User: The target is glutathione transferase from Bursaphelenchus.

Target sequence: MVHYKLTYGDARGLGEPARLIFHYAKVDFEDDRLTDFFTAMEKIRDQLPFGQAPVLTVDGTAMIAQSQAIYRFLSRRFGLAGKDDIEQAQVDSYGDFLQDLMTNVRPYMLVVSGHGQGDKEKLAQDAKTYVETKWEKYFNRIVDASGTGFLAKSGLTWPDFIVSNFYETAKNIGLDAVTNIKHFKTIHDNVKALPQLKEYFAQRKSSQF

Starting minibinder: MPIEDPAALLLMFFGNMDDAVEEIVGLFSEEEVLEMIDVMVELSKPSSPGDRELFARKAREGLARKRRR

Modelled complex:
Amino acid sequence: MVHYKLTYGDARGLGEPARLIFHYAKVDFEDDRLTDFFTAMEKIRDQLPFGQAPVLTVDGTAMIAQSQAIYRFLSRRFGLAGKDDIEQAQVDSYGDFLQDLMTNVRPYMLVVSGHGQGDKEKLAQDAKTYVETKWEKYFNRIVDASGTGFLAKSGLTWPDFIVSNFYETAKNIGLDAVTNIKHFKTIHDNVKALPQLKEYFAQRKSSQF
Amino acid sequence: MPIEDPAALLLMFFGNMDDAVEEIVGLFSEEEVLEMIDVMVELSKPSSPGDRELFARKAREGLARKRRR
């Protein structure tokens, strides 16, 4: 029996796609939620591979850091990485493409988090322009072509959980540039309907992020 | 929609406070960063989360460092 410990904060954030993978696969894990996350990290970061969380500890000794490396590792073990080597490479690229989105909308999300007087309207427009002119048509085309209502032709894979998790956050904060992406809603609805996750979603702690 | 815990939003993007502060101080004016600090301090109560105080301290230090350059 492999022991898994996920160390992260008490929020969905970057930990939630890993939690969704564990719960979908019905694999037990220790959900190590640090209270006052950044303060706790000050005490332990010198012991972590890159001084950051999330970190996955396997059998008490092996550490895997970087959120998407964790998702890929679990997904290879639990059958959520793609059906063959070509599809697995494509699935990896979907995760990287989602990271491009998050990088480009991050300045807007930061300014609204502080109630700051920054150029909120400009940053919202920058995010909207990026999504509409550089990002969403490729994303929507991939989901259309898959025929499964998920990113991959084989069905559910780990980047679908990133989409669903970020869709929830985008709705909670009114980030319309993201919630208006057609197949973000498609994938979110399909993830929420997964029978394997029904019990988890019914019991999951509420989280704005 | 009101943000009830702005420090918790940082979890979406940053795995430690130093990286969060470096990006915020680099992206925003001193006035904007000071306003963010004020919000974090106002949301701190007698039992307030340490993350809000940590942000305020490190952000002020980052601004002071930027002024000296």
């Amino acid at each position: 029996m492999v022991h898994y410990k996920l160390t992260y904060g008490d929020a969905r954030g970057l930990g939630e796609p890993a939690r969704l993978i564990f719960h979908y696969a019905k694999v037990d894990f220790e959900d190590d939620r640090l209270t006052d996350f950044f303060t706790a990290m000050e005490k332990i970061r010198d012991q972590l591979p890159f001084g950051q969380a999330p970190v996955l500890t396997v059998d008490g000794t092996a550490m895997i850091a970087q959120s998407q490396a964790i998702y890929r590792f679990l997904s290879r073990r639990f059958g959520l990485a793609g059906k063959d080597d070509i599809e697995q490479a494509q699935v990896d690229s979907y995760g990287d493409f989602l990271q491009d989105l998050m990088t480009n909308v991050r300045p807007y999300m930061l300014v609204v988090s502080g109630h700051g007087q920054g150029d909120k309207e400009k940053l919202a427009q920058d995010a909207k322009t990026y999504v509409e002119t550089k990002w969403e048509k490729y994303f929507n085309r991939i989901v259309d072509a898959s025929g499964t209502g998920f990113l991959a032709k084989s069905g559910l894979t780990w980047p679908d959980f990133i989409v669903s998790n970020f869709y929830e956050t985008a709705k909670n904060i009114g980030l319309d540039a993201v919630t208006n992406i057609k197949h973000f809603k498609t994938i979110h609805d399909n993830v929420k309907a997964l029978p394997q996750l029904k019990e988890y979603f019914a019991q999951r702690k509420s989280s704005q992020f | 929609m009101p943000i009830e815990d702005p420090a918790a939003l940082l979890l979406m993007f940053f795995g430690n406070m130093d990286d969060a502060v470096e990006e915020i101080v680099g992206l925003f004016s001193e006035e904007e960063v000071l306003e963010m600090i004020d919000v974090m301090v106002e949301l701190s109560k007698p039992s307030s989360p340490g993350d809000r105080e940590l942000f305020a301290r490190k952000a002020r230090e980052g601004l002071a460092r930027k002024r000296r350059r």

Advisor: All structures and effects here come from comparing computed models of the interface, not from measurement.

User: Binder M40, in helix 3, has no lasting target contact. With M40F, is binding tightened or loosened?

Advisor: Tightened, by the look of the prediction, so M40F enters the parent sequence. F40 makes no lasting contact either, but binder F13 gains target M102 and binder V39 gains target S113. The larger ring may act indirectly, by adjusting the binder's own packing.

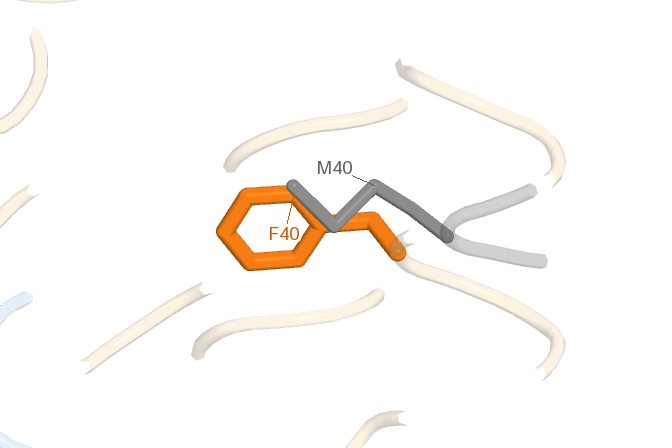
M40F, with the old side chain gray and the new one orange; target residues, blue in close-ups, are too distant to appear. Throughout, dashed lines are the polar contacts of just the one model drawn; a bond that most other predictions lack is treated as absent in the text.

User: Binder E23, in helix 2, rests against target R106 and forms a salt bridge with it. Does E23Q weaken binding?

Advisor: Yes, it is predicted to. Q23 hydrogen-bonds to target R106, but a neutral amide probably cannot make up for the lost charge attraction.

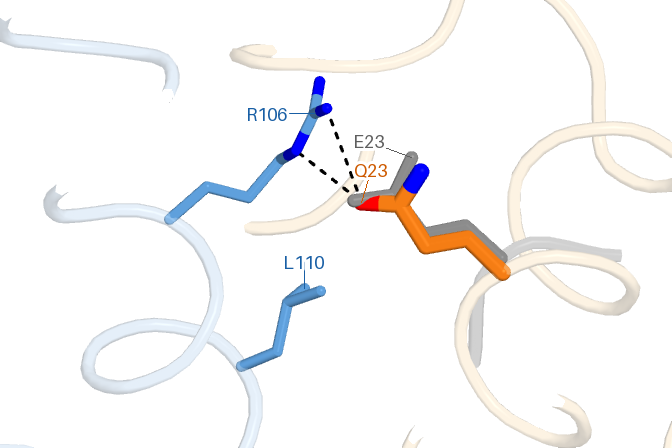
E23Q beside target R106 and L110.

User: In helix 1, binder L9 touches target M109 and F209, while binder M12 touches both plus target F166 and T169. What's the verdict on L9A/M12F?

Advisor: Unfavorable: weaker predicted binding. A9 retains only target F209, while F12 keeps the methionine's partners and adds target M102. Lost packing at position 9 may be responsible, though this design cannot separate the replacements.

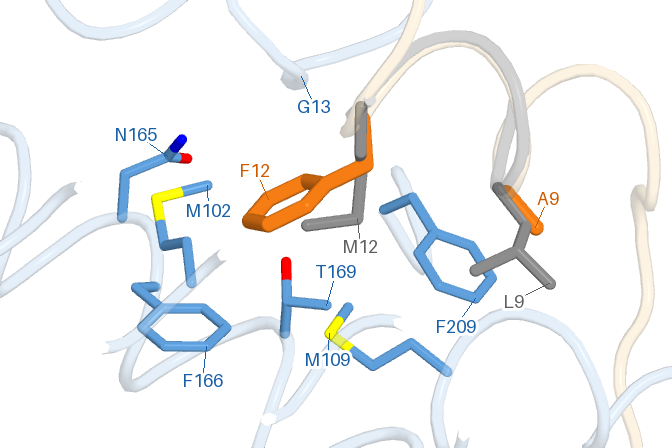
L9A/M12F among target M102, M109, F166, T169 and F209.

User: Compared with the parent sequence, where L9 meets target M109 and F209, does L9A alone improve binding?

Advisor: No, modelled binding declines. A9 loses target M109, and binder V39 loses target S113. Alanine seems too short to fill this hydrophobic patch.

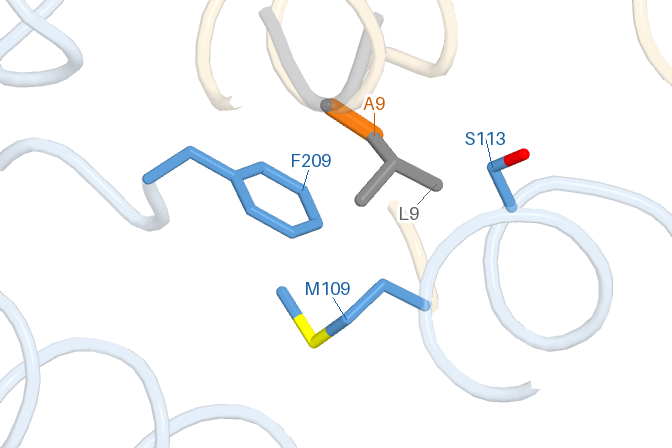
L9A near target M109, S113 and F209.

User: Binder K58, in helix 4, only grazes target E42. Does K58N tighten or loosen binding?

Advisor: Seemingly neither, in the model, so K58 stays. N58 has no persistent target contact, suggesting that the lysine's contact contributes little.

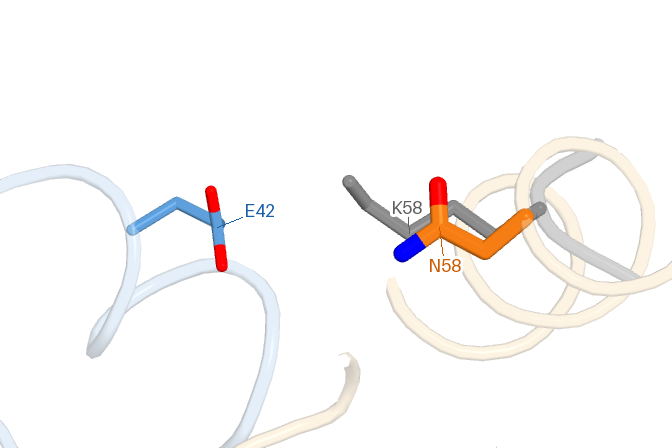
K58N near target E42.

User: In the binder's loops, N16 lies against target R45, and F28 against target P107, L110 and V111. Does N16I/F28I weaken binding?

Advisor: Yes, greatly, according to the prediction. The binder cannot be placed reliably, so its new contacts are unknown. Losing a polar side chain, an aromatic ring or both could be the cause.

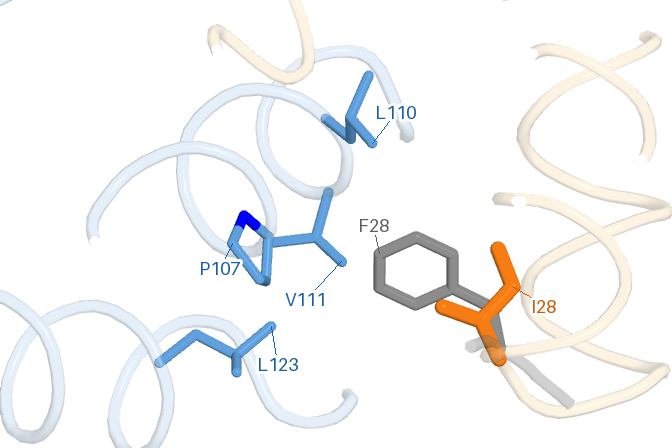
F28I from N16I/F28I, overlaid on the parent pose beside target P107, L110, V111 and L123.

User: Binder F13, in helix 1, nestles against target M102, R106 and M109. What's the verdict on F13A?

Advisor: Unfavorable: much weaker computed binding. A13 touches only target R106, to which its backbone hydrogen-bonds, and binder D18 loses its salt bridge to target R45. The ring likely anchors the helix by reaching both target methionines.

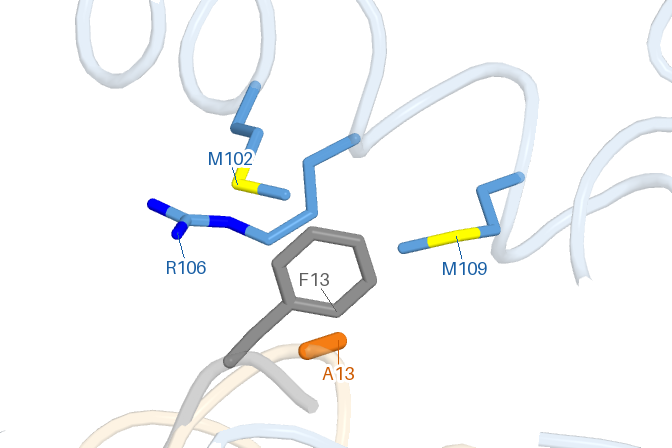
F13A with target M102, R106 and M109.

User: Binder I24, in helix 2, contacts target L110. Does I24E improve on the parent sequence?

Advisor: No, expected binding falls sharply. No trustworthy bound arrangement emerges, but putting a charge against a leucine is plausibly costly, and it might also disturb the binder's fold.

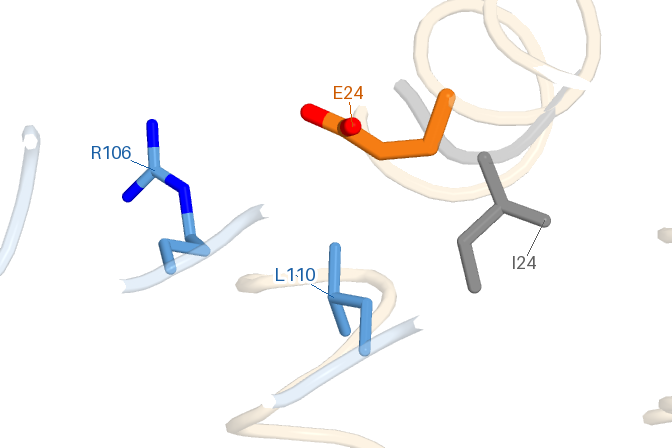
I24E overlaid on the parent pose beside target R106 and L110.

User: Binder P2, in the opening loop, hydrogen-bonds through its backbone to target Q208. With P2E, is binding tightened or loosened?

Advisor: Tightened, as modelled, and P2E joins M40F in the parent sequence. E2 keeps the same backbone bond, while some packing elsewhere disappears, including binder I24 against target L110. The contacts do not explain the gain.

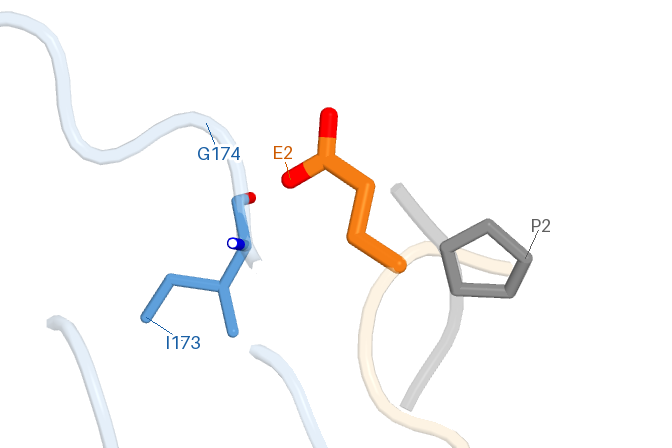
P2E near target I173 and G174.

User: Binder R52, in helix 4, has no regular partner on the target. Does R52Y weaken binding?

Advisor: No, predicted binding looks unaffected, and the parent sequence stands. Y52 also finds no regular partner, which may be why.

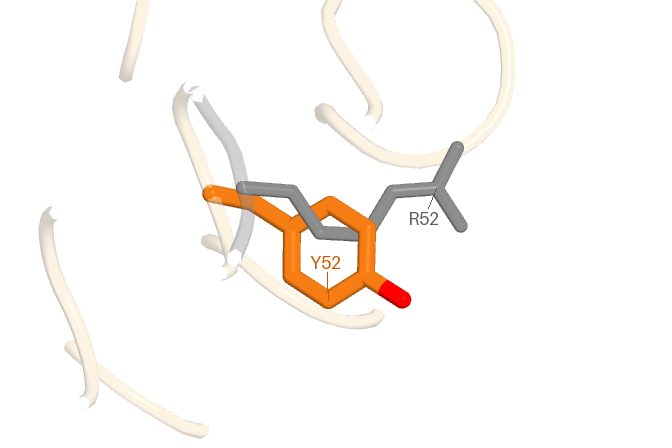
R52Y, with no target residue near enough to draw.

User: Binder A7, in helix 1, just brushes target F38. What's the verdict on A7S?

Advisor: Indifferent: no real change is predicted, so it is not kept. S7 brushes the same residue, and binder I24 regains target L110. So marginal a contact probably accommodates either small side chain.

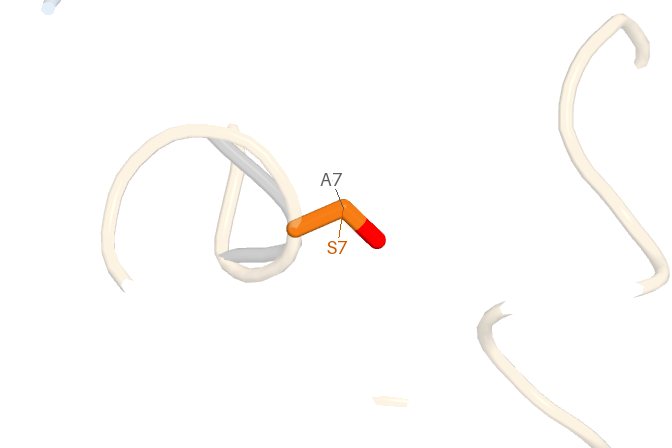
A7S, with no target residue within drawing distance.

User: Binder E23 pairs with target R106 in the parent sequence. Does E23K improve binding?

Advisor: No, computed binding drops steeply. K23 puts a positive charge beside target R106, and binder N16 loses its hydrogen bond to the backbone of target G51. Together with E23Q, this suggests that charge governs the position: negative is preferred, neutral is worse, and positive is repelled.

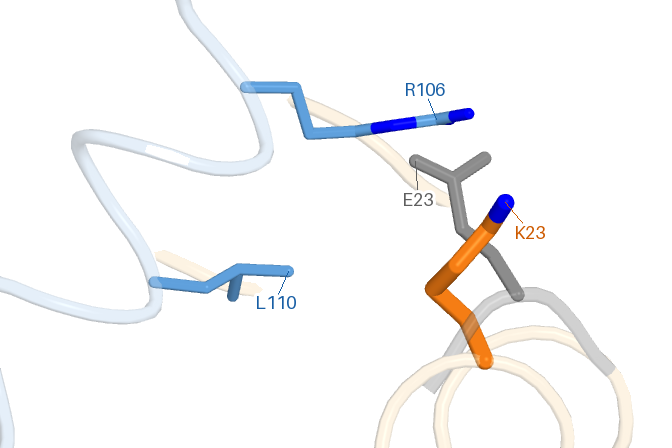
E23K beside target R106 and L110.

User: Binder D51, in helix 4, hydrogen-bonds to the backbone of target F37, F38 and T39 and to that threonine's side chain, while sitting near the like-charged target D36. Does D51N tighten or loosen binding?

Advisor: It loosens it considerably in the prediction. N51 trades the repulsion for a hydrogen bond to target D36, but its side chain loses the bonds to the target's F37 backbone and T39 side chain. A carboxylate, with two accepting oxygens, probably suits this cluster of donors better than an amide.

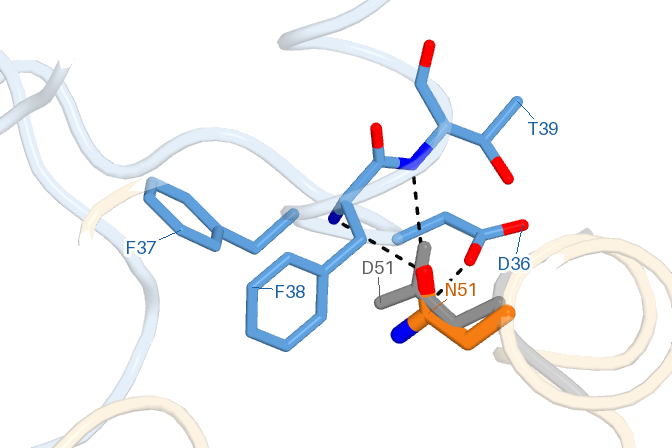
D51N with target D36, F37, F38 and T39.

User: Binder S47, in helix 3, skims target T35 and D36. Does S47H weaken binding?

Advisor: No, modelled binding looks unchanged, and S47 stays. H47 holds no consistent contact, so this position appears peripheral.

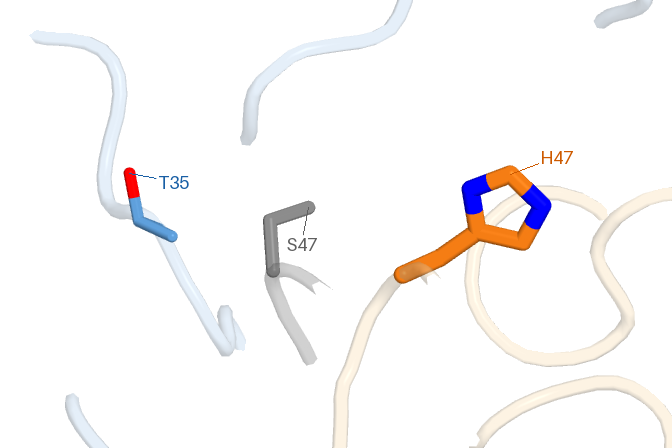
S47H near target T35.

User: Binder L11, in helix 1, fits against target Y8, G9, F37 and F38, with a backbone hydrogen bond to that tyrosine. What's the verdict on L11R?

Advisor: Unfavorable: far weaker predicted binding. R11 keeps the hydrogen bond and both phenylalanines but stops packing against target Y8 and G9. This aromatic pocket likely suits a compact hydrophobic side chain better than a long, charged one.

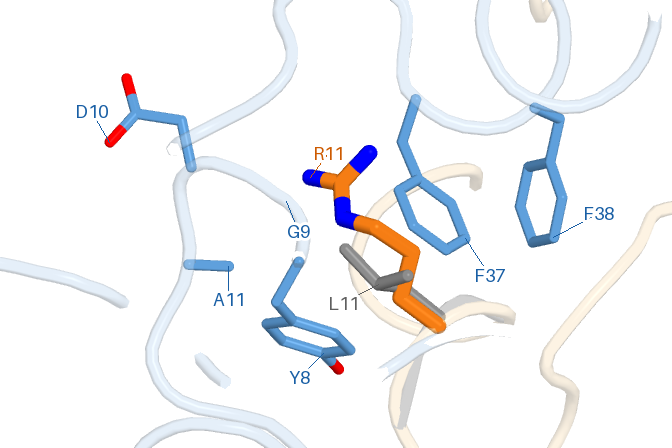
L11R among target Y8, G9, F37 and F38.

User: Binder A7 lightly touches target F38, and binder L9 sits against target M109 and F209. Does A7S/L9F improve on the parent sequence?

Advisor: No, expected binding declines greatly. S7 keeps its light touch, and F9 adds target L110, but binder A8 loses target F209 and binder I3 exchanges target I173 for S113. Since A7S alone changes little, the ring may fit poorly in this combination.

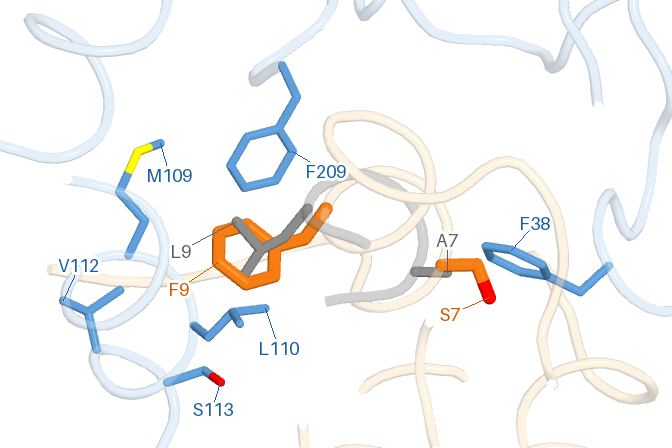
A7S/L9F with target F38, M109, L110 and F209.

User: Binder L9 contacts target M109 and F209, while binder R52 has no lasting contact. With L9F/R52Y, is binding tightened or loosened?

Advisor: Tightened, going by the prediction, and both replacements are kept. F9 retains the leucine's partners and adds target S113 and I173, while binder I3 and P6 also gain target S113. The ring may fill the patch better here than when it leans toward target L110. However, L9F is never tried alone, and the contacts do not show why A7S and R52Y, each neutral alone, accompany opposite outcomes.

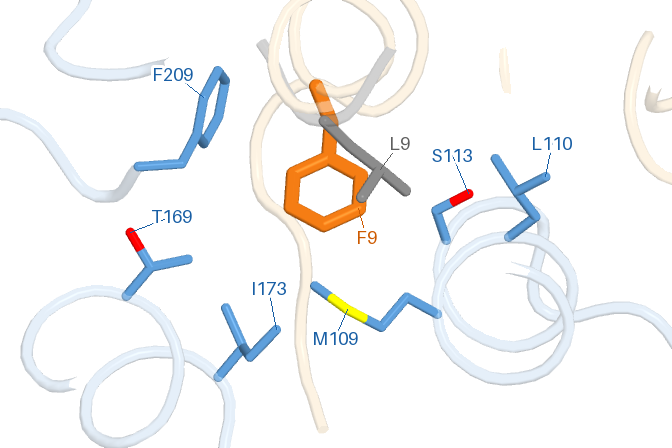
L9F from L9F/R52Y, among target M109, S113, I173 and F209.

User: Which design is best overall?

Advisor: P2E/L9F/M40F/R52Y, which is predicted to bind far better than the start, with a confidently modelled interface.

Final sequence: MEIEDPAAFLLMFFGNMDDAVEEIVGLFSEEEVLEMIDVFVELSKPSSPGDYELFARKAREGLARKRRR

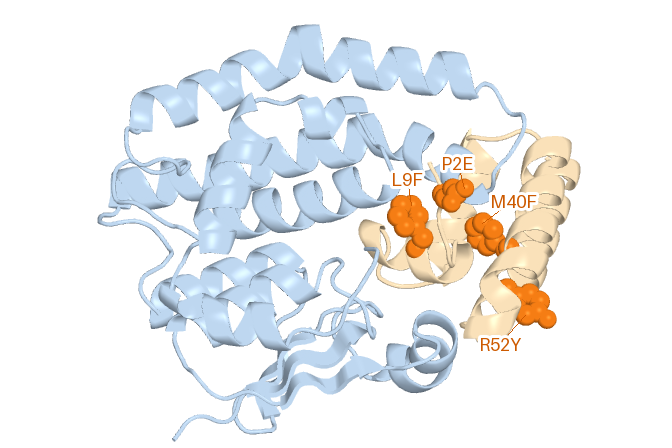
The final complex, with the target pale blue, the binder pale orange and side chains that differ from the start as orange spheres.

User: What does this target want from a binder?

Advisor: The predictions favor a hydrophobic helix 1, with binder L11 against target Y8, F37 and F38, and binder F13 across target M102, R106 and M109. Binder position 9 needs bulk against target M109 and F209, although phenylalanine there depends on the accompanying replacement. They also favor two carboxylates: binder E23 for target R106, and binder D51 for the target's F37 to T39 backbone.

Binder I24 is best left hydrophobic, and keeping binder N16 and F28 is prudent, though they are only replaced together. Binder E2 and F40 help without adding target contacts of their own, while positions 7, 47, 52 and 58 tolerate the single replacements tried.

In the binder, the predictions argue against alanine at 9 or 13, arginine at 11, glutamate at 24, removing the negative charge at 23 or 51, and reversing it at 23.